Nanobody mutations at the interface with Blumeria graminis Bgt-51569

The target, Bgt-51569: MRFLVTASTAALGYLFLLVPSVLGGITYWCGPGEEFSSDLADFYARQAGSGQVLNGDPKSPDYEVYRAHRFYGTNNSREPRIYLVQVVSVEPRIRMWRSEKRGWRACTML

The starting nanobody: QVQLQESGGGLVQPGGSLRLSCAASGLTSKYYLMSWYRQAPGKERELVATTSGDGSYTQYADSVKGRFTISRDNAKNTVSLQMNSLKPEDTAVYYCNLFVETDVGFEDYWGQGTQVTVSS

Predicted complex (target, then binder):
């Protein structure tokens, strides 16, 4: 029997599944040199509730647009970037996006 | 329509100073980056300095850090680059860039460029 199926709430290092930093946490990969820790994403997610919905903000898979927190940076090639963090109603609840010429691109959770 | 007006380039001796200015008109979003790029003959255009519209983010290329200062005048939508301790290798065309959210996505706007020449 595989623990991944029946013990999802109690998988290997069961006590630590609810403490992402102990288990290595989720990394948000927005491109080469654009990697953000789950701790940083959690910090920004706490800001999203006091944010606004702006025209053009990305939709979640439920087709709703959520309040967002924005932050700034550049990628490895020193291109300007705006990043966006939302807390949405469907899993995974924290979503990160980066600016693109034609809208927003979802960052990959690793 | 966003338009960028650059000024302040010229000829200066090594160790001298120049101040570049870039005024943006038609800008309506507060979510943007204004940047200075430069391009020397035969080289790729490179980022020199960036600042965000709200002032929360500022970054410099390693080659200019400590010598150049980017600053904003929010009332005039103007970004300046104070360039001190200039070296011959700073010789380039300097471009103002605005990266901004619009109704259809993100766009780059570019100035026409201003020549900076550092020579004895």
């Amino acid at each position: 029997m595989r623990f991944l199926v029946t013990a999802s709430t109690a998988a290997l290092g069961y006590l630590f599944l609810l403490v992402p930093s102990v288990l290595g946490g989720i990394t948000y990969w927005c491109g080469p040199g654009e990697e953000f820790s789950s701790d940083l994403a959690d910090f920004y997610a706490r800001q999203a509730g006091s944010g606004q919905v702006l025209n053009g903000d990305p939709k979640s898979p439920d087709y709703e647009v959520y309040r967002a927190h924005r932050f700034y940076g550049t990628n490895n090639s020193r291109e300007p970037r705006i990043y966006l963090v939302q807390v949405v109603s469907v899993e995974p609840r924290i979503r990160m996006w980066r600016s693109e010429k034609r809208g927003w691109r979802a960052c990959t959770m690793l | 329509q966003v338009q960028l007006q650059e000024s302040g380039g010229g000829l200066v001796q090594p160790g001298g100073s120049l101040r570049l200015s870039c005024a943006a008109s038609g800008l309506t979003s507060k979510y943007y980056l204004m940047s200075w790029y430069r391009q020397a003959p035969g080289k790729e255009r490179e980022l020199v300095a960036t600042t965000s519209g709200d002032g929360s983010y500022t970054q410099y290329a390693d080659s200019v850090k400590g010598r150049f200062t980017i600053s904003r005048d929010n009332a005039k939508n103007t970004v300046s680059l104070q360039m001190n301790s200039l070296k011959p290798e700073d010789t380039a065309v300097y471009y103002c860039n605005l990266f901004v959210e619009t109704d259809v996505g993100f766009e780059d706007y570019w100035g026409q460029g201003t020549q900076v020449t550092v020579s004895s």

The site combines target strands carrying Arg70, Tyr72, Ile82, Ser99 and Trp104 with loops that include Leu54 to Gly56, Thr74, Asn75, Ser77 to Arg81, and Lys101. Each chain is numbered sequentially, without an antibody numbering scheme. All structures and binding effects here are computed estimates that experiments would have to confirm. Each candidate is made from and compared with the baseline, the best design so far.

1. Would tyrosine 31 to phenylalanine in CDR1, with glutamate 101 to leucine in CDR3, hurt the binder's grip? Prediction: No, it would improve it, and both mutations enter the baseline. Binder position 31 still rests against target Leu54 and Arg70. Binder Leu101 gives up a salt bridge to target Arg70, but removes a negative charge near target Asp57 and packs against Arg70 and Trp104. Relieved repulsion may help, though neither mutation is tested alone.

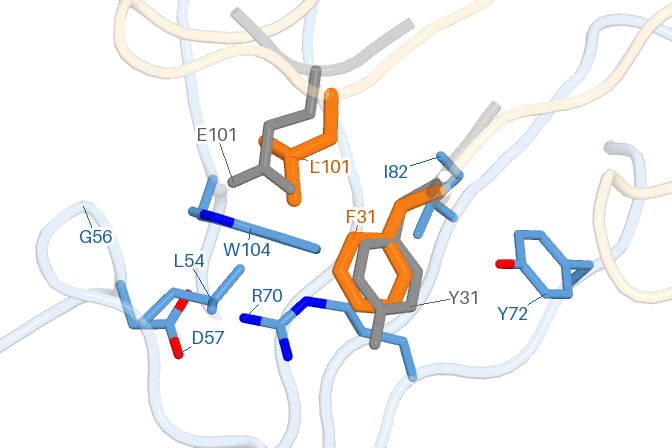
Tyrosine 31 to phenylalanine and glutamate 101 to leucine, with old side chains gray, new ones orange, and target residues, including Leu54, Asp57, Arg70 and Trp104, blue. Throughout, dashed lines are the polar contacts of just the one model drawn; the discussion ignores those that don't recur across predictions.

2. Is binding better after phenylalanine 99 to tryptophan in CDR3, or not? Prediction: It is worse, and the baseline stands. Phenylalanine touches target Pro80, Ile82 and Ser99, whereas tryptophan misses Pro80. Binder Phe31, Leu47 and Phe106 also lose contacts, suggesting that the larger ring unsettles this particular arrangement.

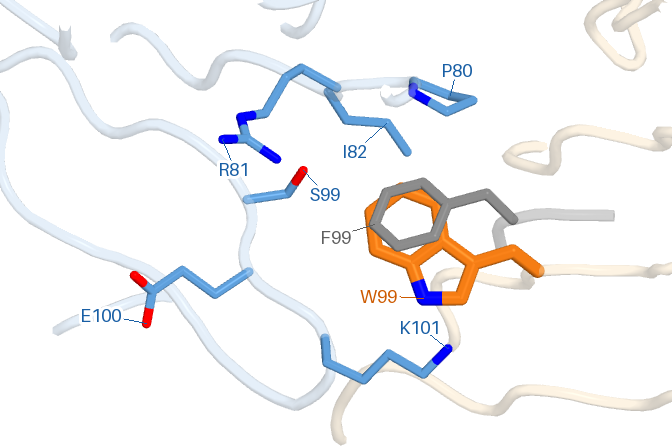
Phenylalanine 99 to tryptophan, with target Pro80, Ile82, Ser99 and Lys101.

3. Does leucine 33 to lysine in CDR1 leave the target more firmly bound? Prediction: No, far less firmly. Leucine lies against target Tyr72, Pro80 and Arg81, while the lysine candidate cannot be placed reliably. A positive charge probably suits neither those rings nor the neighboring arginine.

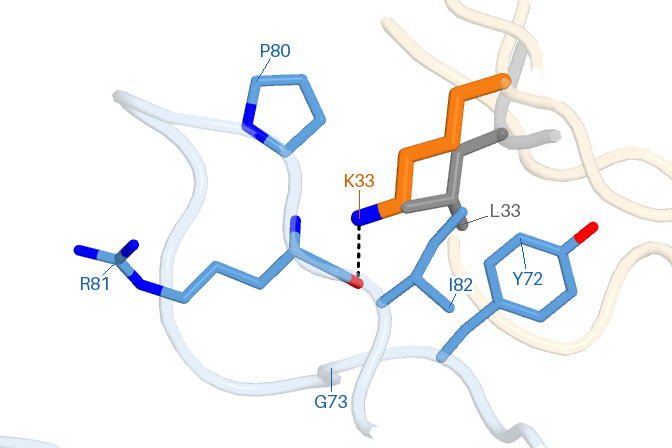
Leucine 33 to lysine, with target Tyr72, Pro80 and Arg81.

4. Would phenylalanine 31 to aspartate, with serine 52 to isoleucine in CDR2, hurt the grip? Prediction: Yes, it would weaken binding greatly. In the baseline, Phe31 meets target Leu54 and Arg70, and Ser52 meets target Tyr72. No dependable complex emerges for the candidate. Lost ring packing or crowding by the branched isoleucine could be responsible.

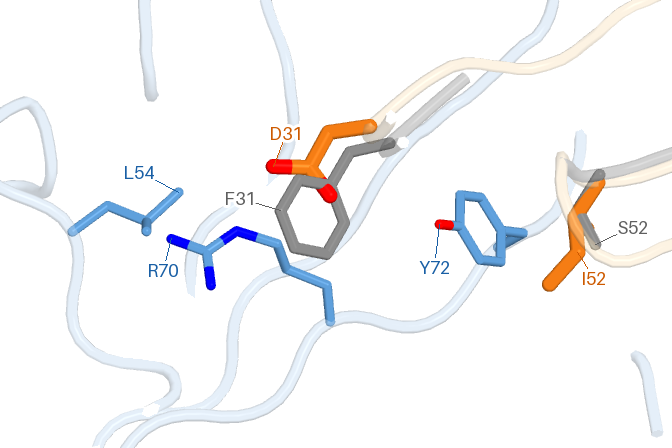
Phenylalanine 31 to aspartate and serine 52 to isoleucine, overlaid on the earlier pose, with target Leu54, Arg70 and Tyr72.

5. Is binding better after leucine 33 to alanine plus asparagine 97 to glycine in CDR3? Prediction: No, it is worse. Alanine keeps target Pro80 but no longer reaches Tyr72 or Arg81, and glycine loses asparagine's faint contact with Pro80. Reduced nonpolar surface is a plausible cause, as is a more flexible CDR3.

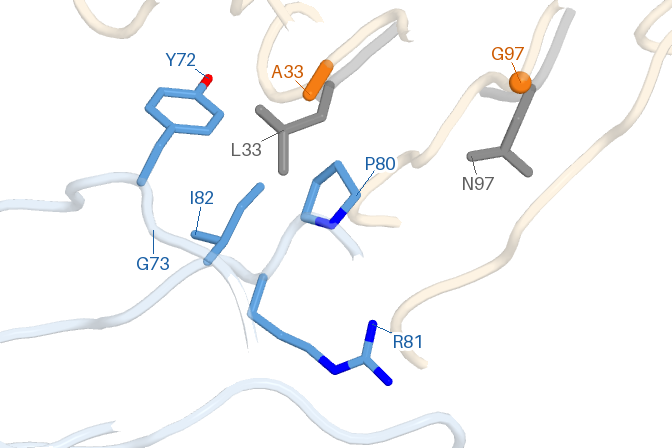
Leucine 33 to alanine and asparagine 97 to glycine, with target Tyr72, Pro80 and Arg81.

6. Does phenylalanine 106 to leucine in CDR3 hold the target more firmly than the baseline does? Prediction: No, less firmly. The ring spans target Ile82, Ser99, Gly103 and Trp104, while leucine reaches only Ser99 and Glu100. Hydrophobicity alone seems insufficient to cover this patch.

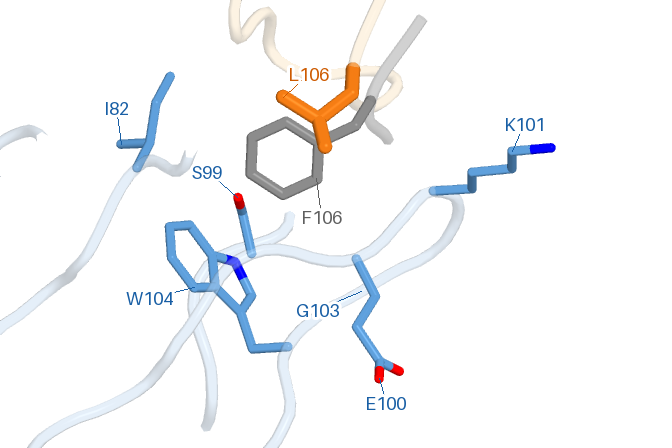
Phenylalanine 106 to leucine, with target Ile82, Ser99, Glu100 and Trp104.

7. Would phenylalanine 99 to leucine loosen the binder's hold? Prediction: Yes, severely. The baseline's ring sits against target Pro80, Ile82 and Ser99, but with leucine the binder's placement is uncertain. A smaller, nonplanar side chain may fill that space poorly.

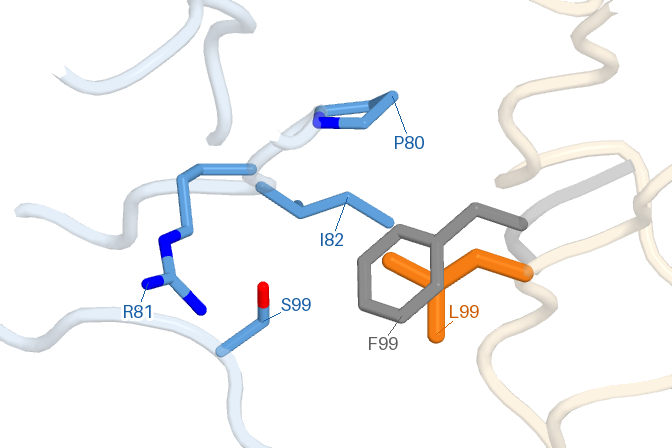
Phenylalanine 99 to leucine, with target Pro80, Ile82 and Ser99.

8. Is binding better after threonine 50 to glutamate in CDR2, or not? Prediction: It is much worse. Threonine has no consistent target contact and the candidate has no reliable pose, so contacts do not explain the loss. A longer, charged side chain may be hard to accommodate near target Glu79 and Pro80.

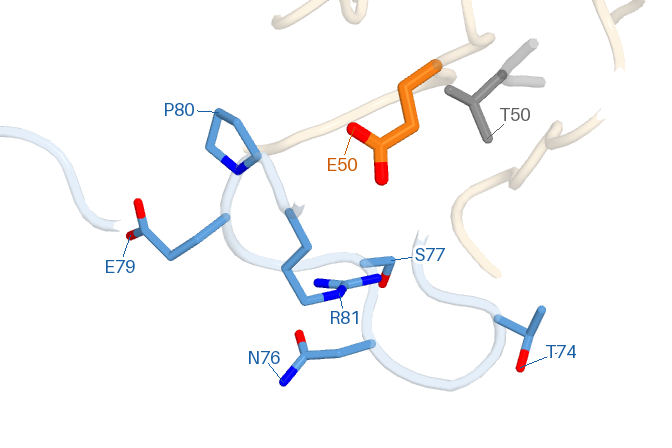
Threonine 50 to glutamate, with target Thr74, Glu79 and Pro80.

9. Does phenylalanine 31 to leucine, with leucine 101 to phenylalanine, leave the target more firmly bound? Prediction: No, far less firmly. Binder position 31 trades target Leu54 for Ile82, and position 101 trades target Arg70 for Leu54 and Gly56. Binder Tyr57 loses its hydrogen bond to target Thr74. The swap preserves composition, so where the ring sits appears to matter.

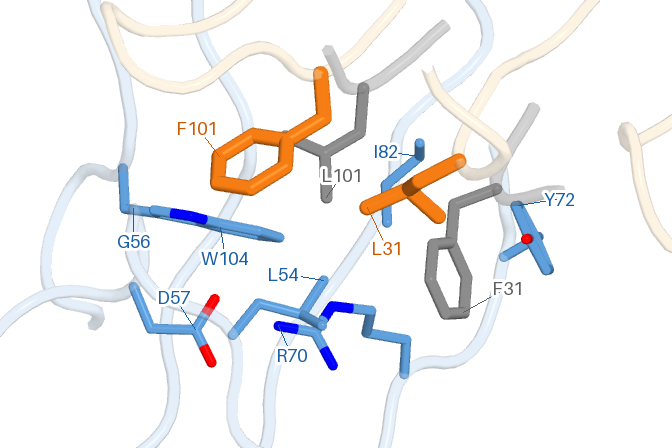
Phenylalanine 31 to leucine and leucine 101 to phenylalanine, with target Leu54, Arg70, Ile82 and Trp104.

10. Would aspartate 54 to tyrosine in CDR2 hurt the grip? Prediction: Yes, by a wide margin. The aspartate only grazes target Tyr72, and the candidate cannot be positioned with confidence. The contacts leave the cause open, though added bulk or an altered loop shape is possible.

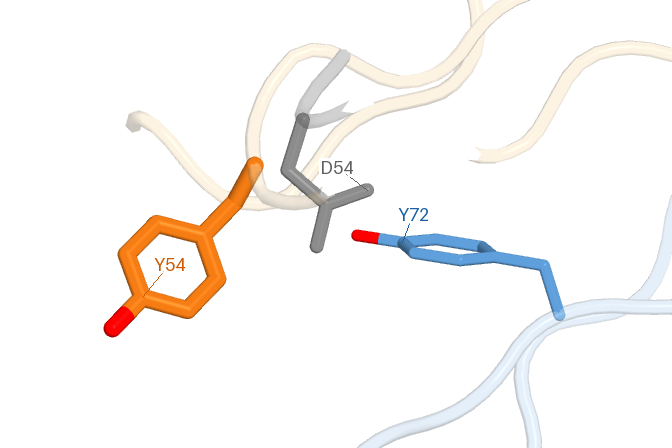
Aspartate 54 to tyrosine, with target Tyr72.

11. Is binding better after leucine 33 to phenylalanine, or not? Prediction: Better, yes, and Phe33 joins the baseline. The ring keeps target Tyr72, Pro80 and Arg81 and adds Ile82. Binder Lys30 gains a backbone hydrogen bond to target Tyr72, and binder Phe31 leaves target Leu54 for Phe71 and Tyr72. Taken with the lysine and alanine candidates, this suggests a patch that rewards broad nonpolar coverage.

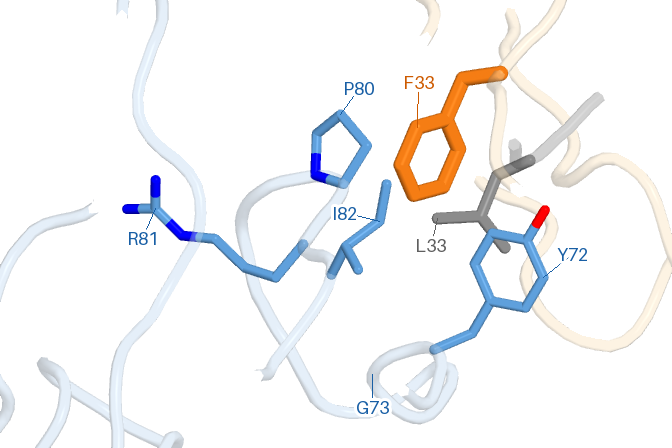
Leucine 33 to phenylalanine, with target Tyr72, Pro80, Arg81 and Ile82.

12. Does lysine 30 to aspartate in CDR1, with serine 52 to asparagine, secure the target more firmly? Prediction: No, much less firmly. Binder position 30 loses its backbone hydrogen bond to target Tyr72 and now only brushes it, while Asn52 keeps serine's contact with that ring. Binder Tyr57 also loses hydrogen bonds to the backbone of target Ser77 and Glu79. Either mutation could be the cause.

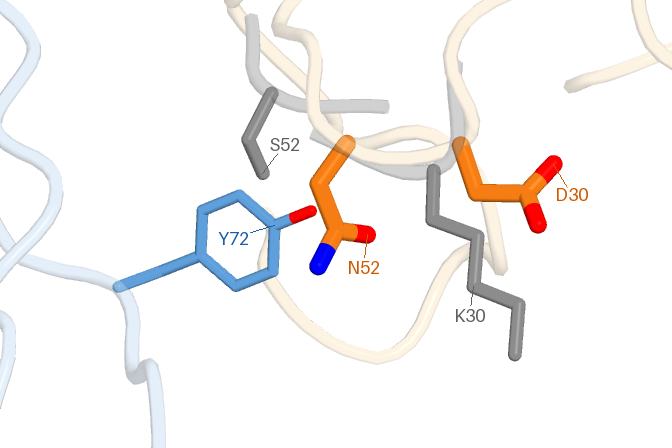
Lysine 30 to aspartate and serine 52 to asparagine, with target Tyr72.

13. Would threonine 58 to glutamine in CDR2, with threonine 102 to methionine in CDR3, weaken binding? Prediction: Yes, greatly. Binder Thr58 makes a backbone hydrogen bond to target Asn75, and Thr102 lightly touches target Leu54. Neither replacement holds a steady contact. The binder shifts, and its Phe31 loses target Phe71, Tyr72 and Ile82, so the damage appears to spread beyond the mutated sites.

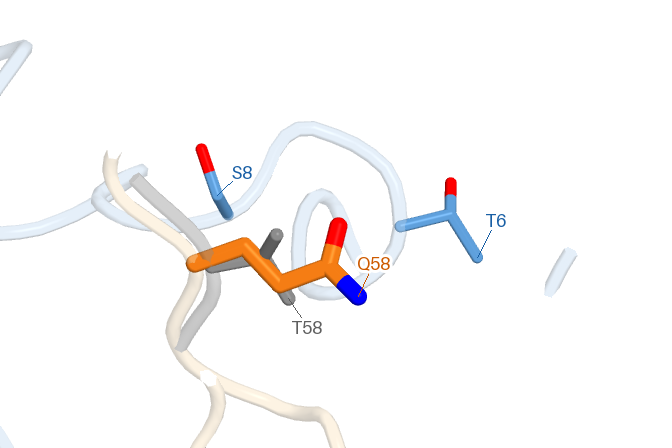
Threonine 58 to glutamine, with the old binder overlaid on the new pose and target Thr6 and Ser8 drawn.

14. Is binding better after phenylalanine 106 to tyrosine? Prediction: No, it is worse. The ring leaves target Ser99, Gly103 and Trp104 for Glu100 and Lys101, with a main-chain hydrogen bond to Glu100. The pose moves, and binder Lys30 and Phe31 lose target Tyr72. The added hydroxyl may not fit where phenylalanine sits.

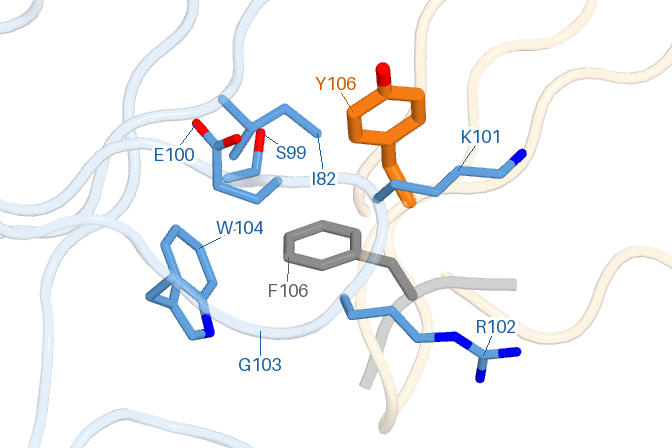
Phenylalanine 106 to tyrosine, with target Ser99, Glu100, Lys101 and Trp104.

15. Does phenylalanine 99 to tryptophan, with phenylalanine 106 to tyrosine, leave the target more firmly bound? Prediction: No, far less firmly. Binder position 99 moves from target Lys101, its partner in this baseline, to Pro80. Binder Tyr106 meets target Ile82, Ser99 and Lys101 but misses Gly103 and Trp104. Binder Tyr57 and Asp103 lose hydrogen bonds, suggesting that the enlarged pair disturbs the wider interface.

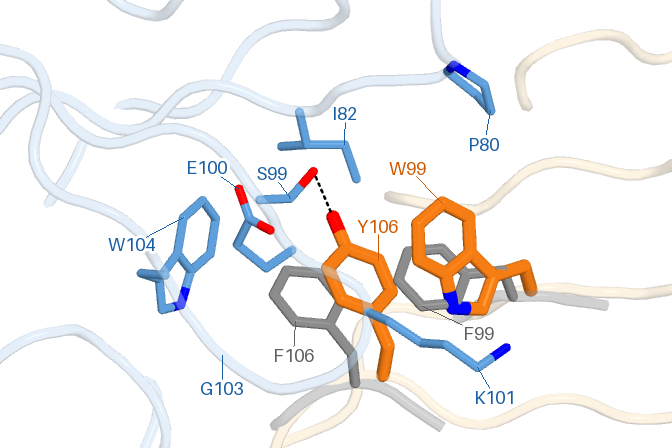
Phenylalanine 99 to tryptophan and phenylalanine 106 to tyrosine, with target Pro80, Ile82, Lys101 and Trp104.

16. Would serine 52 to tyrosine hurt the grip? Prediction: Yes, it would weaken it sharply. The small serine fits against target Tyr72, whereas the tyrosine candidate finds no convincing placement. Limited room is a reasonable inference, consistent with the paired mutations that put isoleucine or asparagine here.

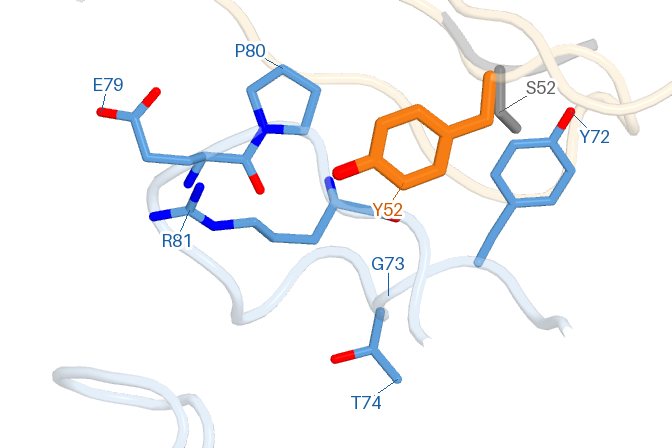
Serine 52 to tyrosine, overlaid on the earlier pose, with target Tyr72, Gly73 and Pro80.

17. Is binding better after phenylalanine 31 to arginine, or not? Prediction: It is far worse. Phenylalanine nestles among target Arg70, Phe71, Tyr72 and Ile82, while the arginine complex is too uncertain to read. Putting a positive charge beside target Arg70, on an otherwise largely nonpolar surface, is probably costly.

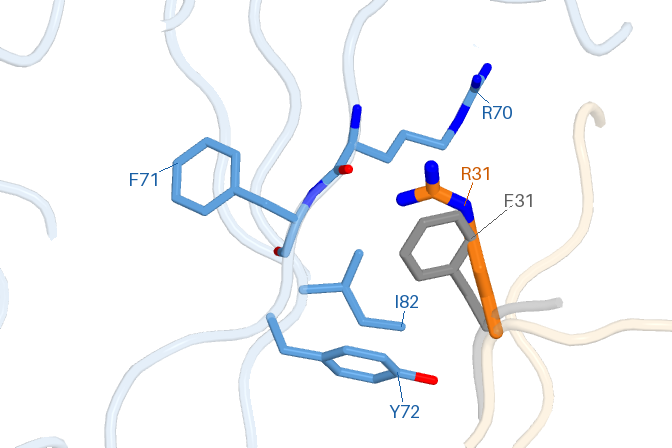
Phenylalanine 31 to arginine, overlaid on the earlier pose, with target Arg70, Phe71, Tyr72 and Ile82.

18. Does phenylalanine 99 to tryptophan alone hold the target more firmly than the baseline does? Prediction: Yes, more firmly, and it is kept. Phenylalanine touches only target Lys101. Tryptophan adds target Glu100 and a hydrogen bond to the Lys101 backbone, presumably through its ring NH, and binder Leu101 regains target Arg70. This differs from candidate 2 only by binder Phe33, which may seat the binder so that the larger ring fits.

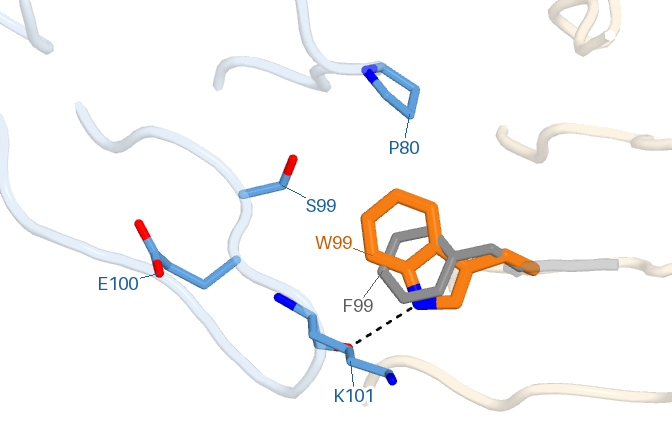
Phenylalanine 99 to tryptophan, with target Pro80, Ser99, Glu100 and Lys101.

The best design overall carries Phe31, Phe33, Trp99 and Leu101. It is predicted to bind far better than the start, and its interface is modelled with confidence.

Its sequence: QVQLQESGGGLVQPGGSLRLSCAASGLTSKFYFMSWYRQAPGKERELVATTSGDGSYTQYADSVKGRFTISRDNAKNTVSLQMNSLKPEDTAVYYCNLWVLTDVGFEDYWGQGTQVTVSS

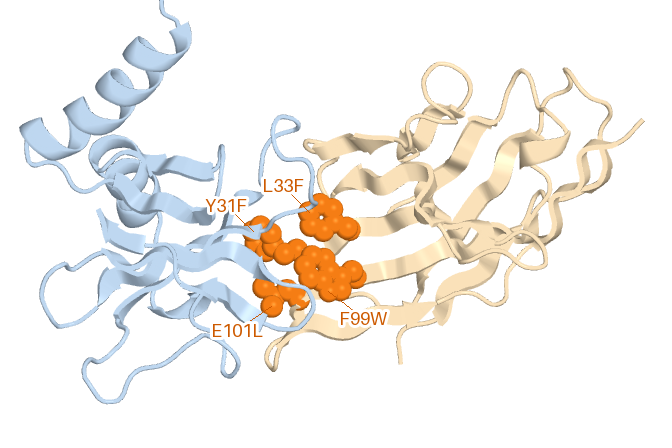
The whole final complex, with the target pale blue, the binder pale orange, and side chains that differ from the start as orange spheres.

What does this target want from a binder? In CDR1, the predictions favor phenylalanine at 31 and 33, covering target Arg70, Tyr72 and Pro80 to Ile82. In CDR3, they favor Leu101 and Phe106 against target Trp104, although leucine's own contribution is never isolated. Tryptophan at binder 99 adds packing and a hydrogen bond at target Glu100 and Lys101, but among these candidates it helps only alongside both Phe33 and Phe106.

The predictions also favor keeping the polar contacts around this core: binder Tyr57, Thr58 and Gln59 bond to the target loop from Asn75 to Glu79, binder Asp103 to target Asn55 and Gly56, and the CDR1 and CDR2 backbones to target Tyr72. They favor a small serine at binder 52 and weigh against charge at 31, 33 or 50, bulky rings at 52 or 54, leucine at 99 or 106, and tyrosine at 106.